# A minibinder against a Portibacter sigma-70 factor

The binder covers a largely helical surface, mixing nonpolar, polar and charged side chains, on a sigma-70 family RNA polymerase sigma factor from Portibacter. All structures and binding effects here are computed, not measured.

Target sequence: MSKDKNLIYLEGIKTRNSKVIQEIYDDILPGITSWVKQNGGQLDDAKDLFQEMIISIYKKQQQGEFELTCTFWSYSLVVCRNLWFAKNRKKDKIKYQEDVGSDHVSLDLDMQSTIEQQEQIMIYRKHFNSLAEKCQKVLSMFFAKVKMSEIAKKLDTSEAYIKKKKFKCKEELVSRIKADALYEELSEL

Starting binder, 65 residues: MKDELLKQFREFVKEFKSSNNEKARRFVDSFEGMVEDFLKNPDVSEEEAKEYLQGFIGYAYIRYQ

Predicted starting complex, target first:
């Protein structure tokens, strides 16, 4: 799946275009269904998860812009897997805790919290991708734990310059994120 | 190729699970399995996996650092 179809799919959802929505189901749901069946579910489970995801996208589009930084397929898989895990956690929670001990991944997730956190990550990606290329490179290397001295060498500059640049790039990124209307709506609830 | 991304993610998880910040620990606990499944998915290209992981890690550092 390529990112080129993202705009077609998102426009189809936004306008409630039944032909495009059917195309989304034809293109994407079979892979989601295969994953759900391999993980103990049925076709109806996959349809329910997928519909919940589509409705969530539509609601976000009515509140403002909705942008994807990955393919629609990748987004669908992440969201549906997470929703599936959360729903099955309810069924098997007591048994799983008794058998597995302290590994409680996703026990605190619910559908709303999962969707909200994915939206915050996507807002971050939107504004990170809008930064100047040097800001993207500097921040990415810091997040990857590249040493300050190595960053300076790679960019043919001093460590003092890189430290200052990191600070300025981070401030700009945070400022853009906080000014985003979708971020304020999510973080103020 | 994606093995390097998985290694990067696992080092990030190790760091955040040892953090004094409880919210950072809970965040990682909540998303660890989902992110690993995404990175391991053969239908996700290496470029998509890299972009997603960079976004996930960057968000976490901005939010919880």
């Amino acid at each position: 799946m390529s990112k080129d179809k993202n705009l077609i799919y998102l426009e189809g959802i936004k306008t409630r275009n039944s032909k495009v929505i059917q195309e989304i189901y034809d293109d994407i749901l079979p892979g989601i269904t295969s994953w759900v069946k391999q993980n103990g579910g049925q076709l109806d489970d996959a349809k329910d998860l997928f519909q919940e995801m589509i409705i969530s996208i539509y609601k976000k589009q009515q509140q403002g812009e909705f942008e994807l930084t990955c393919t629609f397929w990748s987004y669908s898989l992440v969201v549906c897997r997470n929703l599936w895990f959360a729903k099955n956690r309810k069924k098997d929670k007591i048994k799983y805790q008794e058998d597995v001990g302290s590994d409680h991944v996703s026990l605190d997730l619910d559908m709303q919290s999962t969707i909200e956190q994915q939206e915050q990550i996507m807002i971050y990606r939107k504004h990170f991708n809008s930064l100047a290329e040097k800001c993207q490179k500097v921040l990415s290397m810091f997040f990857a734990k590249v040493k300050m001295s190595e960053i300076a060498k790679k960019l043919d500059t001093s460590e003092a310059y890189i430290k200052k640049k990191k600070f300025k790039c981070k401030e700009e990124l945070v400022s853009r994120i906080k000014a985003d209307a979708l971020y304020e709506e999510l973080s103020e609830l | 190729m994606k093995d390097e991304l998985l290694k990067q993610f696992r080092e990030f998880v190790k760091e955040f699970k040892s953090s004094n910040n409880e919210k950072a620990r809970r965040f990682v606990d909540s998303f660890e399995g989902m992110v690993e499944d995404f990175l391991k998915n053969p239908d996700v290209s290496e470029e998509e996996a890299k972009e997603y992981l960079q976004g996930f890690i960057g968000y976490a550092y901005i939010r919880y650092q």

At the start, binder helix 3 sets Phe56 against target Ile121, Tyr59 against target Gln120, Ile121 and Tyr124, Tyr61 against target Phe143 and Lys145, and Ile62 among target Tyr124, Phe143, Lys170 and Leu173. From helix 2, Phe27 and Phe31 cover target Gln117, while Glu15 in helix 1 forms a salt bridge with target Lys145.

Each design adds substitutions to the baseline, the best binder so far. Numbered helices and substituted positions belong to the binder.

## D29F/S30E/E51T

The predicted outcome of D29F/S30E/E51T is a loss of binding. In helix 2, Glu30 gains a hydrogen bond to target Thr114, but Phe29, like the aspartate before it, finds no lasting partner. Thr51 gives up a faint contact with target Arg125, and the binder shifts, losing the packing of its Tyr61 against target Lys145. These losses may outweigh the new bond.

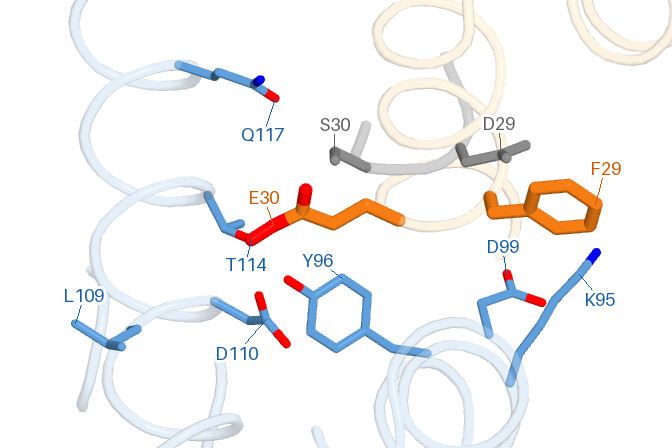
S30E and D29F near target Asp110, Thr114 and Gln117, with old side chains gray, new ones orange and target residues blue. Only one of the repeated predictions is pictured each time, with dashes for its possible hydrogen bonds; the text follows the consensus of the predictions, so the two can differ.

## F56Y/G58W/Y59H

Introducing F56Y/G58W/Y59H sharply decreases predicted affinity, and no reliable bound arrangement emerges. Gly58 in helix 3 lies close to target Tyr124 and Phe143, where tryptophan may lack room. The other substitutions make two rings that meet target Ile121 more polar, so the cause could be shared.

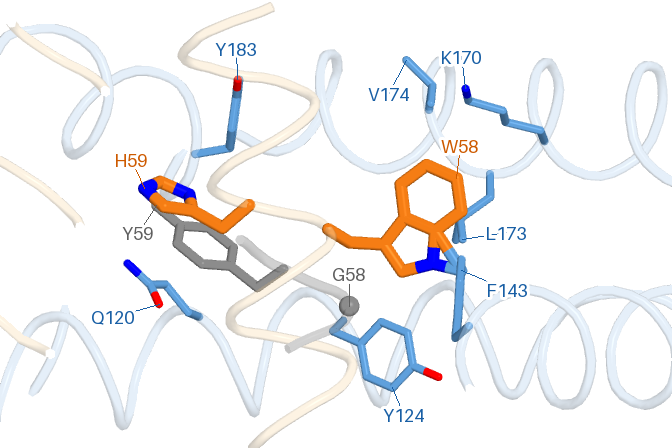
Y59H and G58W with target Gln120, Tyr124 and Phe143.

## D29N/N41Q/I62K

With D29N/N41Q/I62K, the modelled binder appears to bind far less tightly and cannot be placed with confidence. Binder Asp29 and loop residue Asn41 have no stable contacts to lose. The likelier problem is Lys62, which brings a charge to the mostly nonpolar patch around target Phe143 and Leu173.

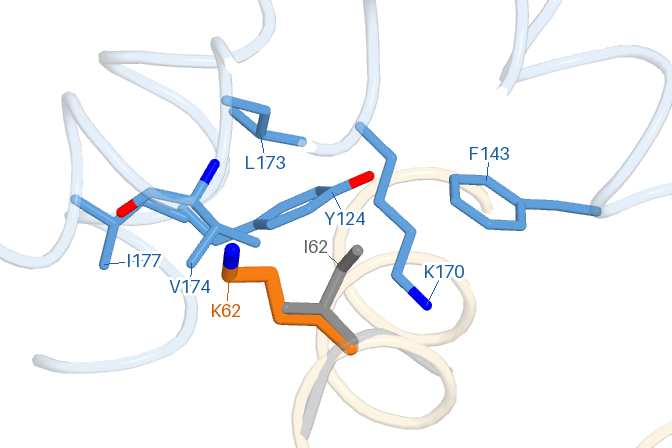
I62K laid onto the baseline's position, among target Tyr124, Phe143, Lys170 and Leu173.

## F38Y/Q54E/I62A

Predicted affinity after F38Y/Q54E/I62A stands far below the baseline's, with no dependable model of the complex. Ala62 shortens a side chain that fits against target Tyr124 and Phe143. Tyr38 adds a hydroxyl to a ring that grazes target Arg81, and Glu54 adds charge at a position without lasting contacts. Their effects cannot be separated.

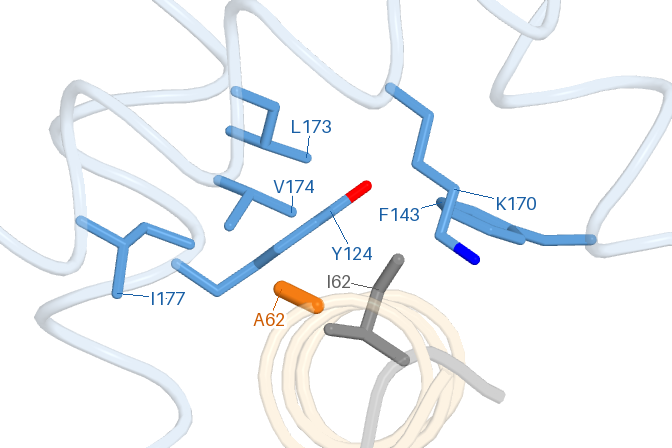
I62A with target Tyr124, Phe143, Lys170 and Leu173.

## E15D/D37Q/G55N

E15D/D37Q/G55N leaves the binder about as potent in the prediction, so the baseline stays. Asp15 keeps the salt bridge to target Lys145, and position 37 remains unengaged. Asn55 reaches target Tyr124 and Arg125, which glycine only skims. The binder shifts and pairs its Glu51 with target Arg125, but its Met34 and Tyr61 lose packing against target Asn82 and Lys145, perhaps cancelling the gains.

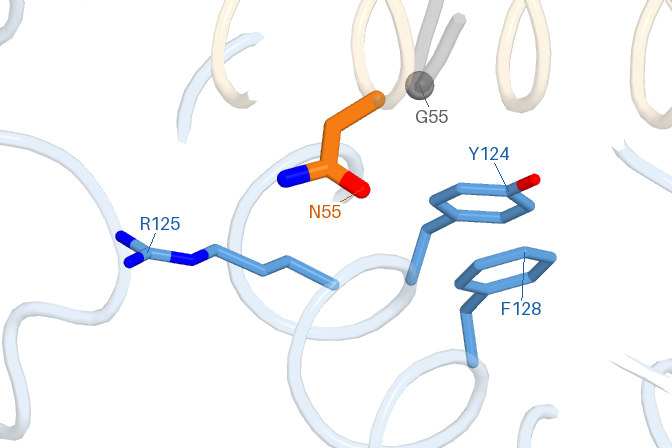
G55N beside target Tyr124, Arg125 and Phe128.

## Q8R/G55L/R63M

As modelled, Q8R/G55L/R63M is a gain for binding and becomes the baseline. Leu55 in helix 3 lies against target Ile121, Met122, Tyr124 and Arg125, plausibly burying nonpolar surface that glycine leaves open. Arg8 hydrogen-bonds to the backbone of target Phe143, and Met63 trades a light touch on target Gln120 for one on Ile177. The binder shifts, losing packing between its Phe56 and target Ile121, and between its Tyr61 and target Lys145.

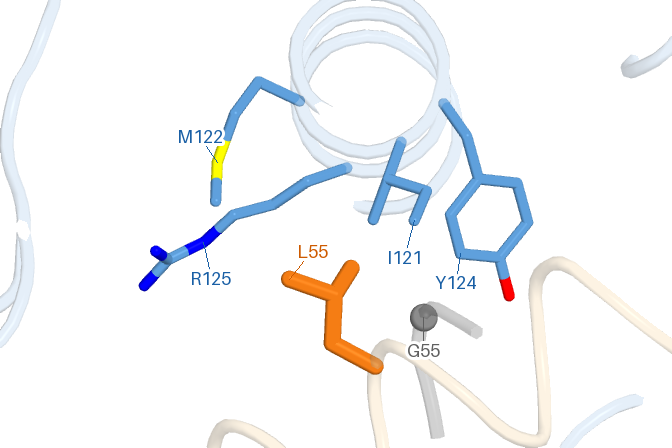
G55L with target Ile121, Met122, Tyr124 and Arg125.

## S30K/Y59F

The computed outcome of S30K/Y59F is an improvement, and both substitutions carry forward. Where serine only brushes target Arg89, the longer, positive Lys30 forms a salt bridge with target Glu116. Phe59 loses the hydrogen bond to target Gln120 and the contact with Ile121, yet still rests on target Gln120 and Tyr124, so the hydroxyl seems dispensable. A shift also brings binder Phe31 against target Ser113 and Glu116.

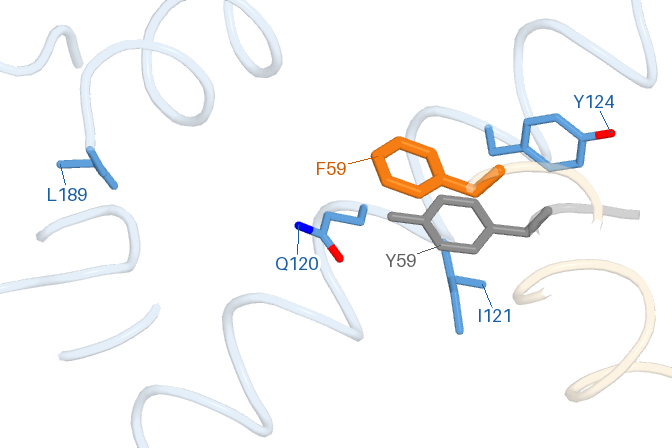
Y59F with target Gln120, Ile121 and Tyr124.

## M34I/I57M/I62A

Introducing M34I/I57M/I62A increases predicted affinity and sets a new baseline. The local contacts do not explain this: Ile34 keeps target Ser113 but loses Thr114 and Gln117, Met57 has no stable partner, and Ala62 only skims the patch that isoleucine fills. The gain may arise elsewhere, as binder Met63 meets target Val174, binder Phe38 meets target Ser18, and binder Glu48 pairs with target Lys19. Alanine at 62 is evidently tolerated here, despite the result for F38Y/Q54E/I62A.

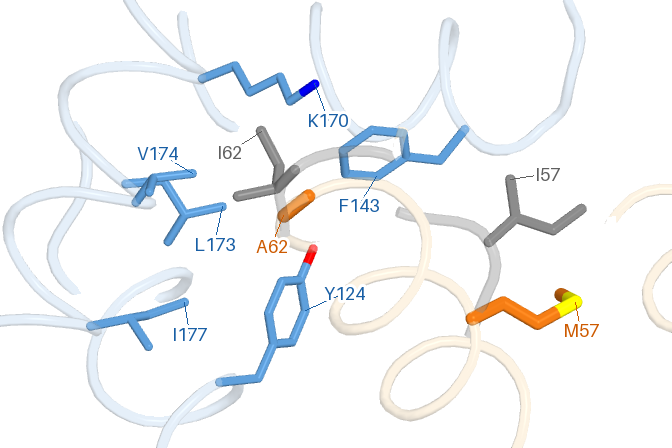
I62A and I57M with target Tyr124, Phe143, Leu173 and Val174.

## F31Y/F38Y/Y52Q

With F31Y/F38Y/Y52Q, the binder is expected to bind much less tightly. Gln52 in helix 3 gives up tyrosine's hydrogen bond to target Gln117 and its ring contacts with Gln117 and Ile121. Tyr31 retains target Gln117 but loses Ser113, Glu116 and Gln120, and Tyr38 leaves target Ser18. The salt bridge to target Lys19 also goes. Removing the ring at 52 is a plausible cause, though not an isolated one.

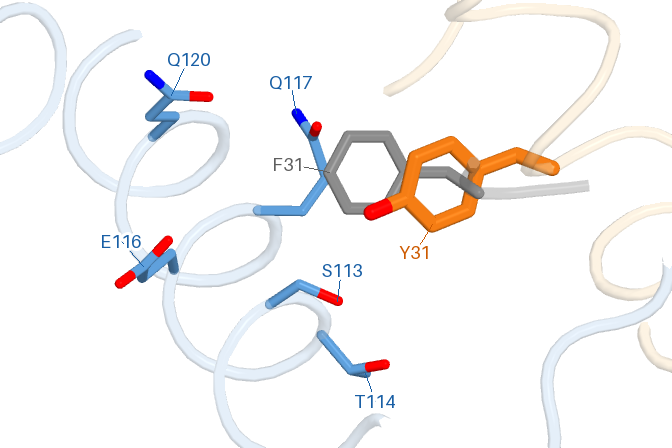
F31Y with target Ser113, Glu116, Gln117 and Gln120.

## I34N/F59H/M63Y

Computed affinity after I34N/F59H/M63Y falls far below the baseline's. Asn34 loses target Ser113, and His59 puts a more polar ring against target Ile121 and Tyr124. Tyr63 hydrogen-bonds to the backbone of target Gln120 but gives up Val174 and Lys178, which the flexible methionine reaches. The binder shifts and its Lys30 parts from target Glu116. New hydrogen bonds apparently fail to repay these losses.

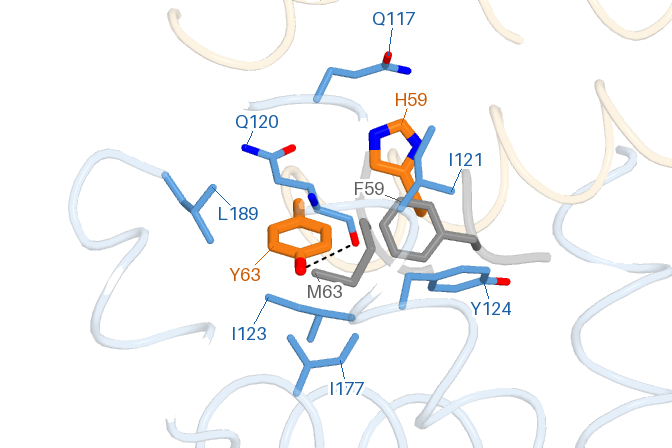
M63Y and F59H with target Gln120, Ile121, Tyr124 and Ile177.

## E48D/G58K/M63F

E48D/G58K/M63F renders the binder far less potent in the prediction, and its placement becomes uncertain. Lys58 may force bulk and charge against target Tyr124 and Phe143. The shorter Asp48 might also fall short of target Lys19, and rigid Phe63 might fit poorly beside target Val174 and Ile177.

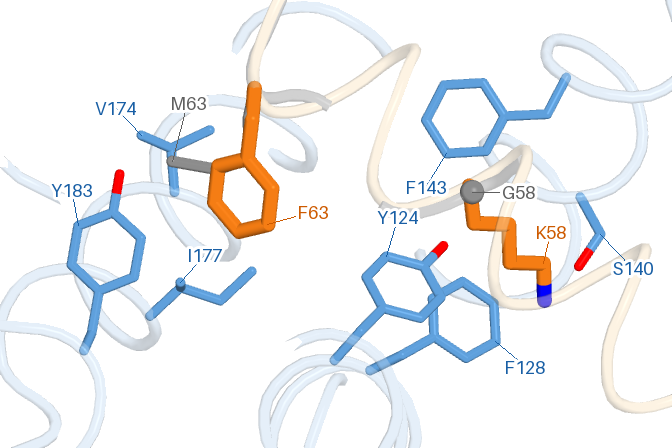
M63F and G58K laid onto the baseline's position, near target Tyr124, Phe143, Ile177 and Tyr183.

## F56L/G58K

As modelled, F56L/G58K is a large loss for binding. Leu56 keeps target Gln117 and adds Ile121, while Lys58 presses against target Tyr124 and Phe143. However, the binder shifts, separating its Leu55 from target Arg125 and losing the contacts with target Ser18 and Lys19. A side chain at 58 may act as a wedge.

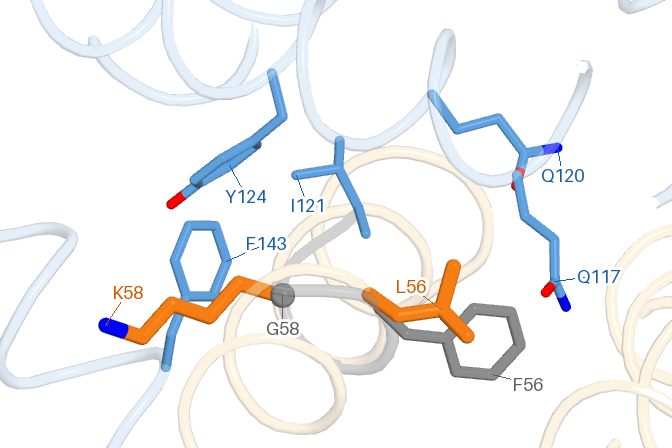
F56L and G58K near target Gln117, Tyr124 and Phe143, with the old binder laid onto the new position.

## K30R/Y52K/G58I

The predicted outcome of K30R/Y52K/G58I is a steep loss. Arg30 preserves the salt bridge to target Glu116, and Lys52 hydrogen-bonds to target Gln117 without tyrosine's packing. Ile58 contacts target Tyr124, Phe143, Leu173 and Val174, yet the binder moves, losing its salt bridge to target Lys145 and its hold on target Ser113. Since isoleucine is uncharged, size may be the common problem at 58.

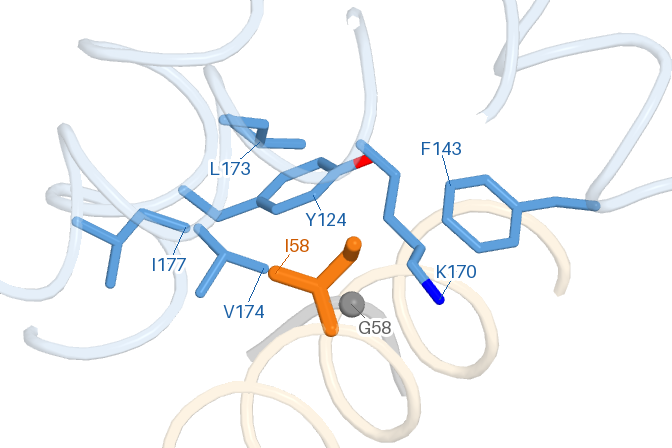
G58I near target Tyr124, Phe143, Leu173 and Val174, with the old binder laid onto the new position.

## K23Y/F31Y/F56T

Introducing K23Y/F31Y/F56T raises predicted affinity, and this design becomes the baseline. Tyr31 keeps its ring against target Ser113, Gln117 and Gln120 and now hydrogen-bonds to Glu116 and Gln120. These bonds are absent in F31Y/F38Y/Y52Q, so they seem to depend on context. Thr56 replaces ring packing with a hydrogen bond to target Gln117, suiting this polar stretch. Tyr23, unlike lysine, reaches the target's terminal Leu189, as do binder Arg26 and Tyr64.

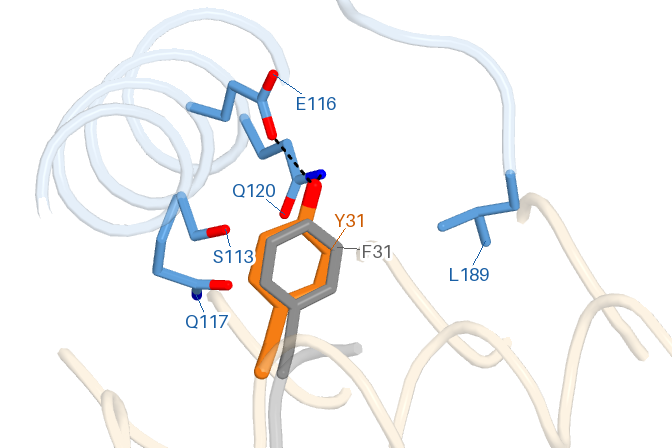
F31Y with target Ser113, Glu116, Gln117, Gln120 and Leu189.

## K30A/F38G/Y52F

With K30A/F38G/Y52F, the modelled binder appears to bind far less tightly. Ala30 cannot form the salt bridge to target Glu116, and Phe52 leaves target Gln117 and Ile121 for Ser74 as the binder moves. Binder Tyr23 and Arg26 lose target Leu189. Phe38 has no persistent contact in this baseline, but glycine there may destabilize helix 2.

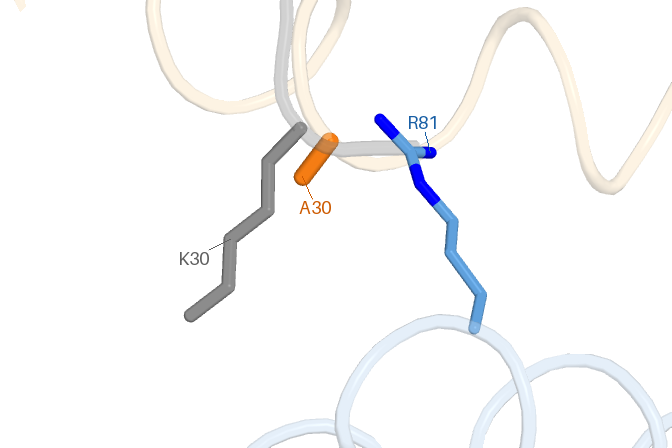
K30A near target Arg81, with the old binder laid onto the new position.

## F27W/G33R

Predicted affinity after F27W/G33R stands roughly level with that of the baseline, which is retained. In helix 2, Trp27 keeps phenylalanine's contact with target Leu189 and adds a hydrogen bond to target Gln120, without evident net benefit. Position 33 stays unengaged as either glycine or arginine.

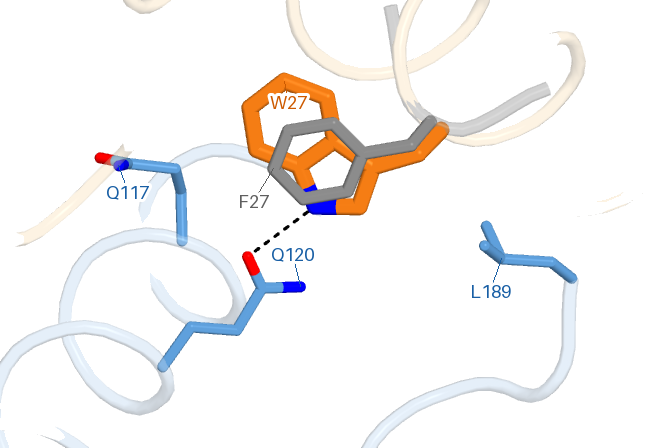
F27W with target Gln117, Gln120 and Leu189.

## D43E/Y64W/Q65R

D43E/Y64W/Q65R is predicted to render the binder less potent. Loop residue Glu43 only grazes target Gln38 and Arg81, and Arg65 keeps its backbone hydrogen bond to target Lys170. Trp64 meets target Leu189 more loosely than tyrosine does, and binder Tyr23 and Arg26 lose that residue too. The larger ring may disrupt this cluster.

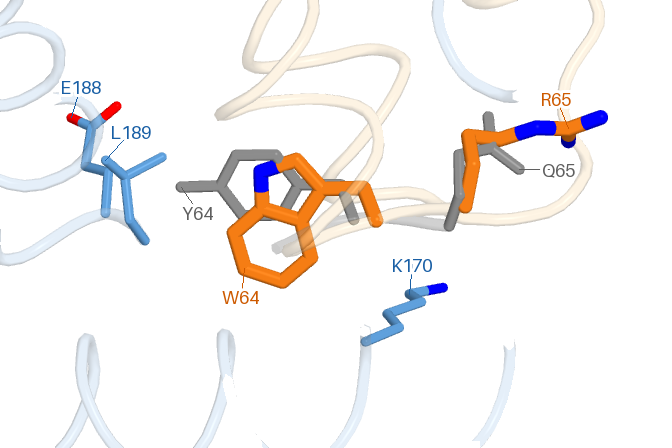
Q65R and Y64W near target Lys170, Glu188 and Leu189, with the old binder laid onto the new position.

## What the predictions favor

The best design comes from K23Y/F31Y/F56T, added to Q8R/G55L/R63M, S30K/Y59F and M34I/I57M/I62A. It is predicted to bind far better than the start, through a confidently modelled interface.

Final binder: MKDELLKRFREFVKEFKSSNNEYARRFVDKYEGIVEDFLKNPDVSEEEAKEYLQLTMGFAYAMYQ

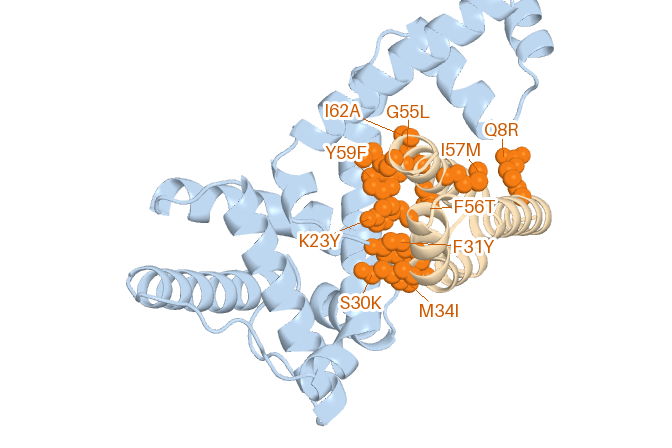
The final complex, with the target pale blue, the binder pale orange and side chains that differ from the start as orange spheres.

Because substitutions come in groups, preferences at single positions are inferences. On helix 3, the predictions favor nonpolar side chains: Leu55 against target Ile121, Tyr124 and Arg125, Phe59 against target Gln120, Tyr124 and Tyr183, and Met63 beside target Val174 and Ile177. Binder Tyr61 covers target Phe143, and alanine can suffice at 62.

Around target Glu116, Gln117 and Gln120, they favor hydrogen-bonding groups on binder Tyr31 and Thr56, supported by the Tyr52 ring. Binder Glu15, Lys30 and Glu51 complement the charges of target Lys145, Glu116 and Arg125, respectively, while binder Tyr23, Arg26, Phe27 and Tyr64 gather around target Leu189.

The predictions disfavor designs with bulk at binder position 58, histidine at 59, lysine at 62, aromatic rings at 63, or replacements for Phe38 or Tyr52. Above all, they favor keeping glycine where helix 3 passes target Tyr124 and Phe143, even when a larger residue makes more contact.